Client: How does a binder grip loops where charged side chains surround a few exposed hydrophobic ones? My target is a pentapeptide repeat-containing protein from Chromatiales, and my binder is a nanobody, each numbered sequentially along its chain.

Target: MPNEDQLIQFLYHGDFENFNKALEQMASRSIRGANLCGLDLRQLDAAGLDMRDCHLRRSDLRGLDLSTALLDGASIGGAKISGTLFPKNLGAEEINLSLVHGTRLRTIED

Starting nanobody: QVQLVESGGGLVQAGGSLRLSCAVSGRSVDSYAMGWFRQAPGKEREFVAGIWGRKAYTYVADSAKGRFTISRDNAKNSVYLQMDSLKPEDTALYYCAAGQWVVDANERVEGDVRYWGQGTQVTVSS

In silico complex, binder last:
Amino acid sequence: MPNEDQLIQFLYHGDFENFNKALEQMASRSIRGANLCGLDLRQLDAAGLDMRDCHLRRSDLRGLDLSTALLDGASIGGAKISGTLFPKNLGAEEINLSLVHGTRLRTIED
Amino acid sequence: QVQLVESGGGLVQAGGSLRLSCAVSGRSVDSYAMGWFRQAPGKEREFVAGIWGRKAYTYVADSAKGRFTISRDNAKNSVYLQMDSLKPEDTALYYCAAGQWVVDANERVEGDVRYWGQGTQVTVSS
């Protein structure tokens, strides 16, 4: 079985096909806390993915469906987000604050 | 406001089938993690099945794997649970749920299961 380190190495090499296969075999669908700064993540399948505390500074997130990912504590300073779908529990002001200042994303209560 | 309304519960003989429906109002069904949970008398509420993202990643709990199938119809803004080969131990109050949550391989739920239906009773007789 792949471990978290092997899983994240697929992302570093842009090998999303093997990343997705490995993720299906993992005990948990999670990359929590991963350092993904500067990576092109446009081919990531983030459905039901735990991405809490991820470092996404200057990453390319364009077109991603993050609407059902967990993003609490992640930081997206300087990321490319055109067409990115964010979870409904993250407000636009919080997303913009993280984009501009690199602050950690905080979910809202309705 | 987001509202979830379950239907399709009832009394069924062991080995039988039921199809539960969950109508979602207020928001598009594909914008949430959607799922089914159940609670039998004297037990804690437990995860049964979930569906995530526009590409519809699905996961079914081990106790129901191979017997239950979760699906989603975006045009009807609804989620379904097809339950086949029902057993008496499937007897429970079944809840539709929505929110920003994930499930791990130990079937532990993480995140915020924000919205719940009132539940629909499923009773499986021997």
């Amino acid at each position: 079985m792949p471990n978290e380190d092997q899983l994240i190495q697929f992302l570093y090499h842009g090998d999303f096909e093997n990343f997705n296969k490995a993720l299906e075999q993992m005990a948990s669908r999670s990359i929590r806390g991963a350092n993904l700064c500067g990576l092109d993540l446009r081919q990531l399948d983030a459905a039901g993915l735990d991405m809490r505390d991820c470092h996404l500074r200057r990453s390319d997130l364009r077109g991603l469906d993050l609407s059902t990912a967990l993003l609490d504590g992640a930081s997206i300073g300087g990321a490319k987000i055109s067409g990115t779908l964010f979870p409904k529990n993250l407000g636009a002001e919080e997303i913009n604050l993280s984009l501009v200042h690199g602050t950690r994303l905080r979910t809202i209560e309705d | 406001q987001v509202q979830l309304v379950e239907s399709g519960g009832g009394l069924v003989q062991a080995g039988g089938s039921l199809r539960l429906s969950c109508a979602v109002s207020g928001r598009s069904v594909d914008s949430y993690a959607m799922g089914w949970f159940r609670q039998a008398p004297g037990k804690e509420r437990e995860f049964v099945a979930g569906i995530w993202g526009r590409k519809a990643y699905t996961y079914v709990a081990d106790s129901a794997k191979g017997r239950f199938t979760i699906s989603r119809d975006n045009a009807k803004n609804s989620v379904y649970l097809q339950m086949d080969s029902l057993k008496p131990e499937d007897t429970a109050l079944y809840y539709c749920a929505a929110g920003q949550w994930v499930v791990d391989a130990n079937e532990r739920v993480e995140g915020d299961v924000r919205y719940w239906g009132q539940g629909t009773q499923v009773t499986v007789s021997s």

Consultant: All structures and outcomes here are computed, not measured. Each variant carries one nanobody replacement and is compared with the template, the best design so far.

Client: Tyr57, in CDR2, rests against target Arg29. Would p.Tyr57Phe be an upgrade?

Consultant: No, a large predicted downgrade, with no reliable pose. Only the hydroxyl is removed, so it probably matters, though the contacts don't show why.

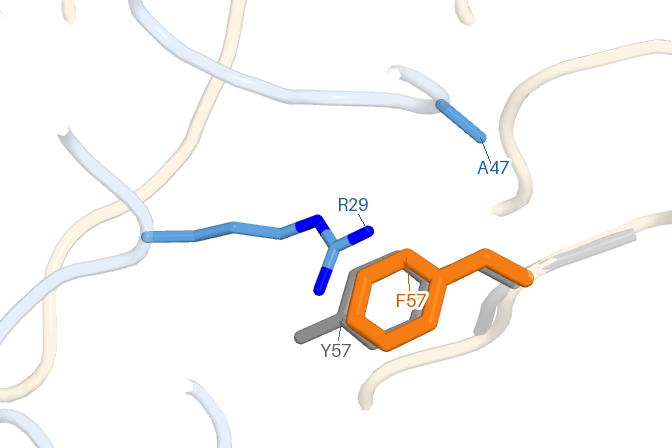
Replacement p.Tyr57Phe, old side chain gray and new orange, with target Arg29 and Ala47 in blue. Dashes in these pictures mark polar contacts in a single prediction; the text counts only contacts that most of the models share.

Client: Arg54, in the same loop, touches target Leu85 and forms a salt bridge and backbone hydrogen bond with target Asp65. Does p.Arg54Tyr hurt or help?

Consultant: It hurts predicted binding badly, leaving the pose uncertain. A rigid, neutral ring probably cannot replace a flexible cation beside that aspartate.

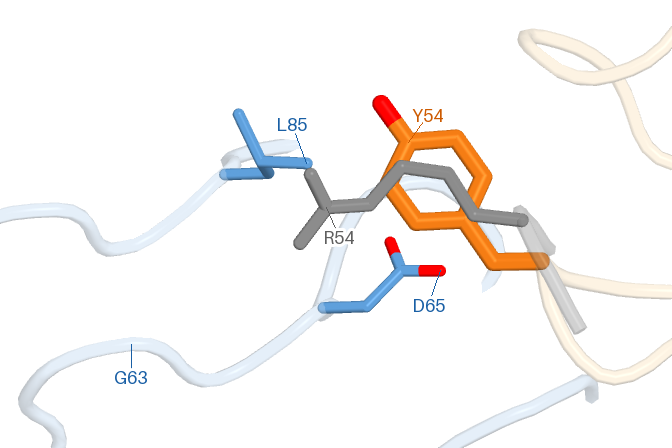
Replacement p.Arg54Tyr with target Asp65 and Leu85.

Client: Glu110, in CDR3, forms a salt bridge with target Arg52. Would the p.Glu110Val variant bind better or worse than the template?

Consultant: Better, by prediction, and it becomes the template. Valine lies against target Leu70; covering that hydrophobic side chain may be worth more than the ion pair.

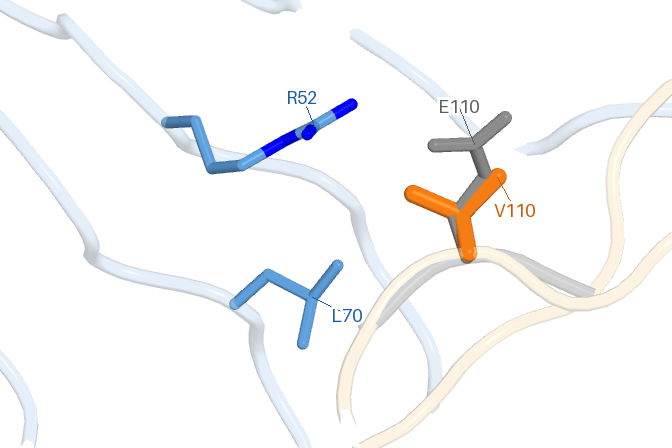
Replacement p.Glu110Val with target Arg52 and Leu70.

Client: Val102, also in CDR3, sits against target Gly48 and Leu70. Is p.Val102Tyr likely to strengthen binding?

Consultant: No, it is expected to weaken it greatly. No dependable pose emerges, probably because the ring is too bulky for the space valine fills.

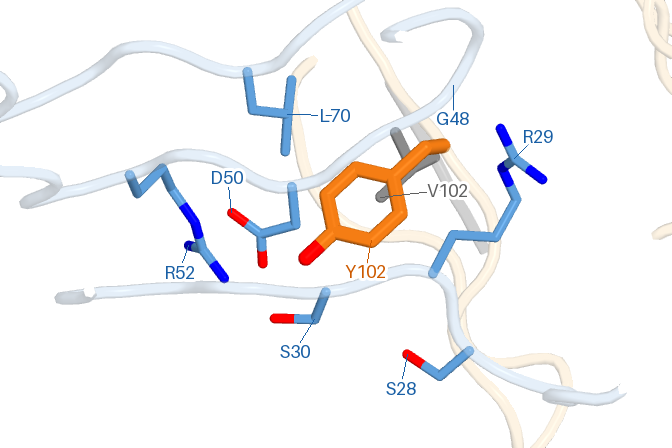
Replacement p.Val102Tyr laid onto the earlier pose, with target Gly48 and Leu70.

Client: At that same spot, is p.Val102Ile better, worse or the same?

Consultant: About the same in the predictions, so valine stays. Isoleucine keeps both contacts and reaches target Asp50, suggesting room for an extra carbon but no reward.

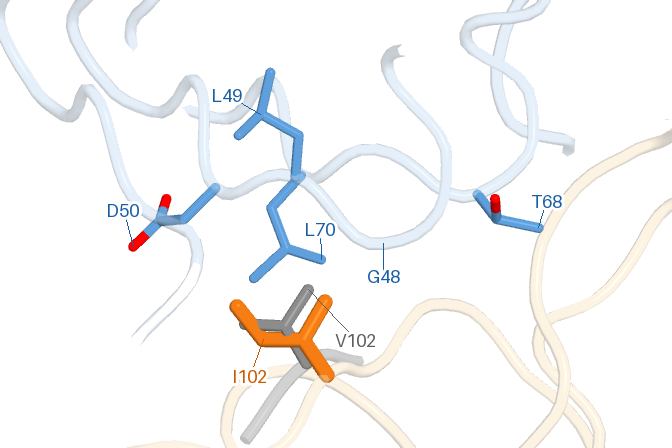
Replacement p.Val102Ile with target Gly48, Asp50 and Leu70.

Client: Tyr32, in CDR1, leans on target Lys88. Does p.Tyr32Ser outperform the template?

Consultant: No, predicted binding is on par, so tyrosine stays. Serine grazes target Thr68, and binder Arg27 and Ser31 part from target Lys88. Less repulsion between that arginine and lysine may offset the lost packing.

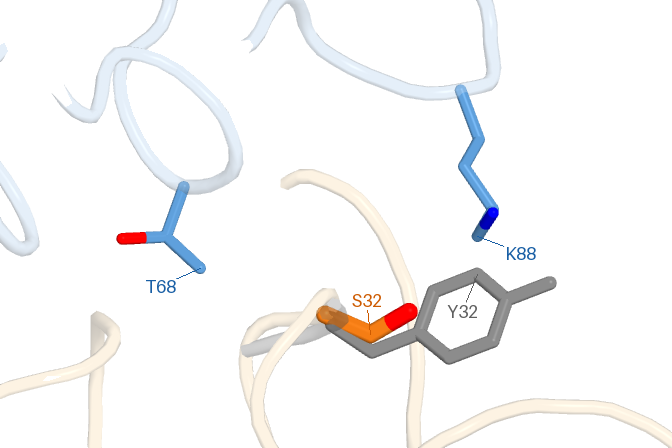
Replacement p.Tyr32Ser with target Thr68 and Lys88.

Client: Gln100, in CDR3, lies against target Pro87 and Asn89. Suppose someone swaps in p.Gln100Arg. Is that an upgrade?

Consultant: No, a predicted downgrade. Arginine keeps target Asn89 and hydrogen-bonds to target Ser67's backbone, while binder Arg114 pairs with target Glu109. Losing the Pro87 contact may outweigh those gains.

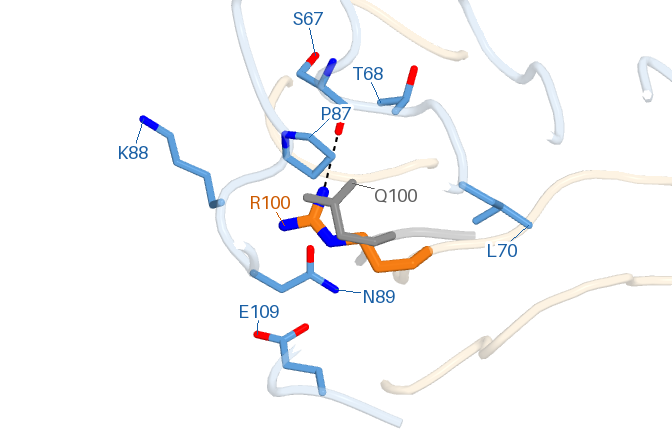
Replacement p.Gln100Arg with target Ser67, Pro87 and Asn89.

Client: Arg114, near the end of CDR3, only brushes target Ile108 and Asp110. Does p.Arg114His help or hurt?

Consultant: It hurts modelled binding. Histidine meets target Asn89 instead; shorter and mostly neutral, it may suit the target's acidic tail less well.

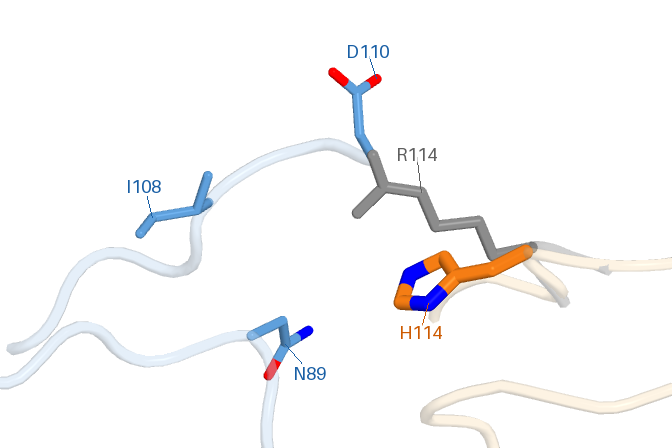
Replacement p.Arg114His with target Asn89, Ile108 and Asp110.

Client: Gly111 just reaches target Leu70. Would p.Gly111Ala bind better or worse?

Consultant: Far worse, by prediction, with no trustworthy pose. CDR3 may need glycine's small size or backbone freedom here.

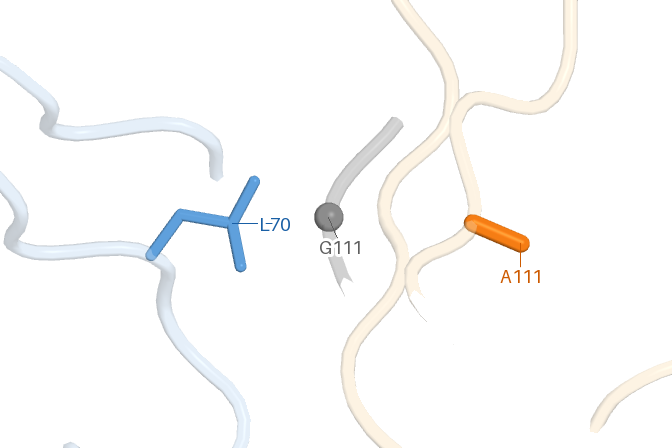
Replacement p.Gly111Ala laid onto the earlier pose, with target Leu70.

Client: Lys55, in CDR2, has no consistent target partner. Is p.Lys55Ser likely to strengthen binding?

Consultant: Yes, the predicted gain is large, and it joins Val110 in the template. Serine hydrogen-bonds to target Asp45, although binder Ser31 loosens from target Lys88. A short donor apparently fits where the long lysine finds no hold.

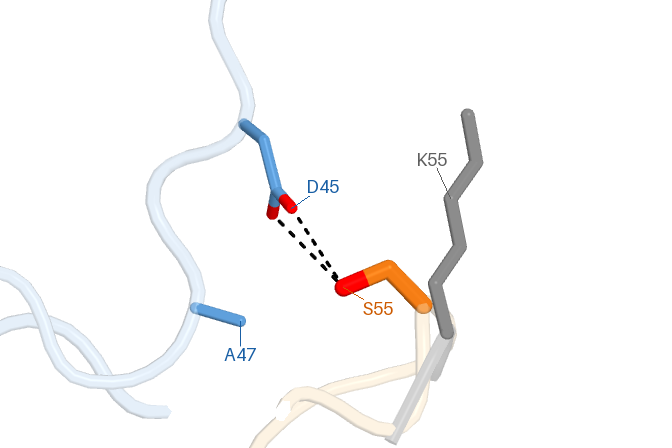
Replacement p.Lys55Ser with target Asp45 and Ala47.

Client: Tyr57 still rests on target Arg29. Is p.Tyr57Asp better, worse or the same?

Consultant: Much worse as computed, and the pose is unresolved. An opposite charge seemingly cannot substitute for tyrosine against that arginine.

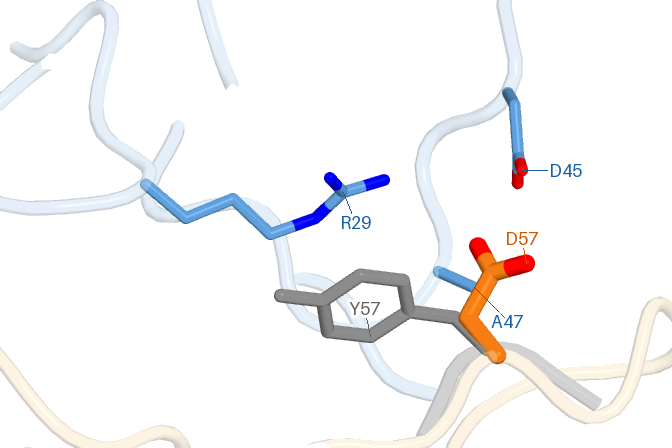
Replacement p.Tyr57Asp laid onto the earlier pose, with target Arg29 and Asp45.

Client: In this template, Arg114 forms a salt bridge with target Asp110. Is it correct that p.Arg114Lys outperforms the template?

Consultant: No, they are predicted to be level, so arginine stays. Lysine touches target Asp110 without the bridge, suggesting that a long cation is enough.

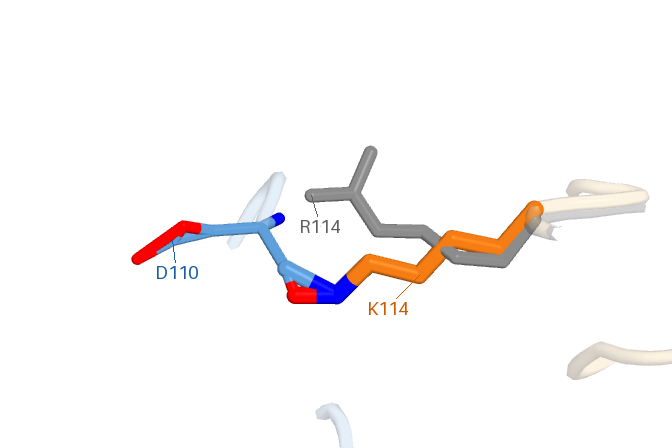
Replacement p.Arg114Lys with target Asp110.

Client: Ala105, in CDR3, meets target Ala27. Would p.Ala105Trp be an upgrade?

Consultant: No, a computed downgrade. Tryptophan still rests only on target Ala27, so its bulk probably adds a cost without finding another partner.

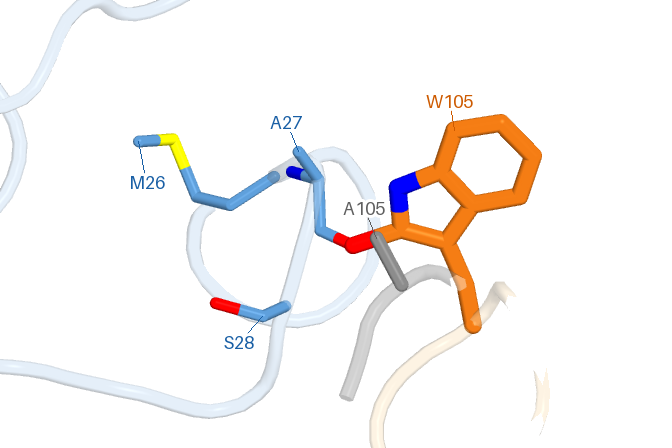
Replacement p.Ala105Trp with target Met26, Ala27 and Ser28.

Client: Ser55 hydrogen-bonds to target Asp45. Does p.Ser55Ala hurt or help?

Consultant: It sharply hurts predicted binding. Alanine makes no lasting contact, which suggests that serine's benefit comes from its hydroxyl rather than merely from removing lysine.

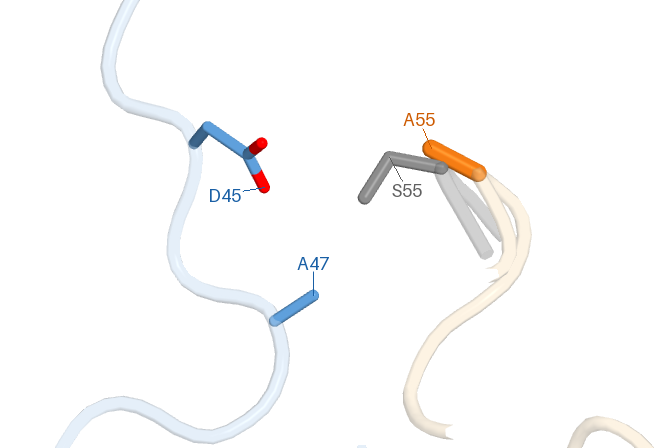
Replacement p.Ser55Ala with target Asp45 and Ala47.

Client: Ala33, in CDR1, grazes target Thr68. Would p.Ala33Met bind better or worse?

Consultant: Far worse, the prediction says, with no settled pose. The longer methionine may crowd the target or the neighbouring binder loops.

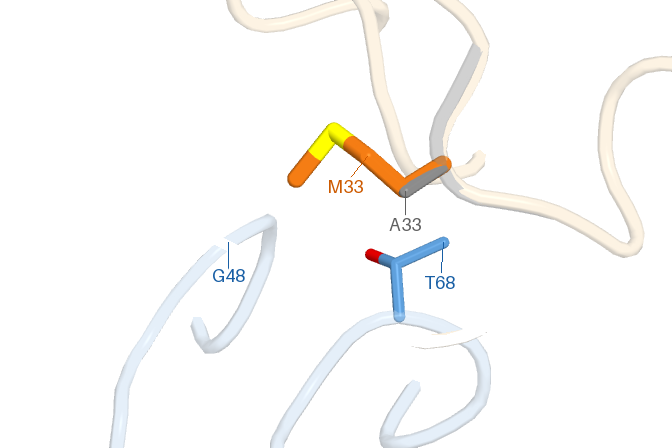
Replacement p.Ala33Met laid onto the earlier pose, with target Gly48 and Thr68.

Client: Gly111 still skims target Leu70. Is p.Gly111Asp likely to strengthen binding?

Consultant: No, predicted binding falls steeply. Aspartate also skims that leucine, and binder Arg114 gains a salt bridge to target Glu109. Those contacts don't explain the loss; as with alanine, loop shape may suffer.

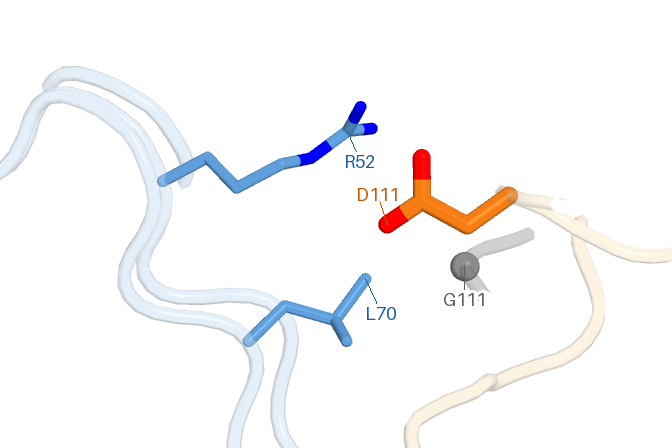
Replacement p.Gly111Asp with target Arg52 and Leu70.

Client: Ser31, in CDR1, lightly touches target Ser67, Thr68 and Lys88. Is p.Ser31Tyr better, worse or the same?

Consultant: Worse, as modelled. The new ring settles on target Lys88 while binder Tyr32 loses that contact, apparently a poor trade. Binder Asp112 also comes near target Glu109, which may add repulsion.

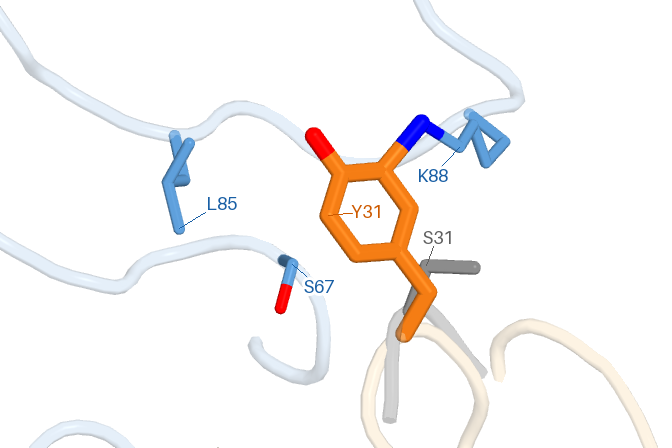
Replacement p.Ser31Tyr with target Ser67, Leu85 and Lys88.

Client: With Tyr57 lying on target Arg29, does p.Tyr57Ser outperform the template?

Consultant: No, it is predicted to underperform badly, without a credible pose. Given the phenylalanine result, ring and hydroxyl both seem necessary.

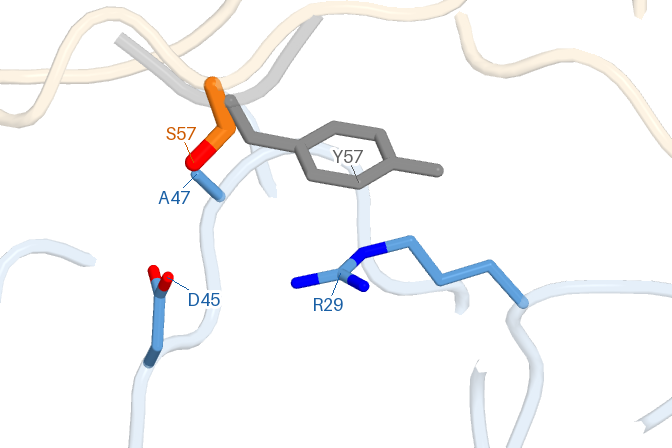
Replacement p.Tyr57Ser laid onto the earlier pose, with target Arg29 and Asp45.

Client: Which design leads, and what does this target want?

Consultant: The p.Lys55Ser/p.Glu110Val variant, predicted to bind far better than the start: QVQLVESGGGLVQAGGSLRLSCAVSGRSVDSYAMGWFRQAPGKEREFVAGIWGRSAYTYVADSAKGRFTISRDNAKNSVYLQMDSLKPEDTALYYCAAGQWVVDANERVVGDVRYWGQGTQVTVSS

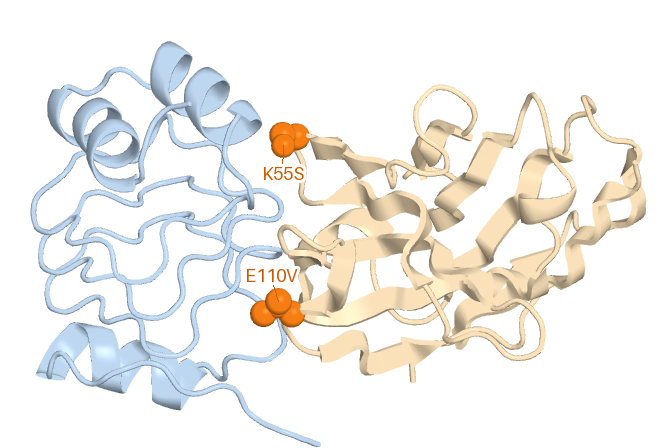
The final complex, target pale blue and binder pale orange, with replaced side chains as orange spheres.

In the binder's CDR2, the predictions favor a short hydroxyl-bearing side chain at 55 for target Asp45, arginine at 54 for target Asp65, and tyrosine at 57 for target Arg29. Binder Trp52 and Gly53 meet target Thr68 but are untested. In CDR3, the predictions favor compact hydrophobic residues at 102 and 110 around target Leu70, glutamine at 100 against target Pro87, and a long cation at 114 near target Asp110. They argue against replacing binder Gly111 or putting bulky side chains at binder positions 31, 33, 102 and 105.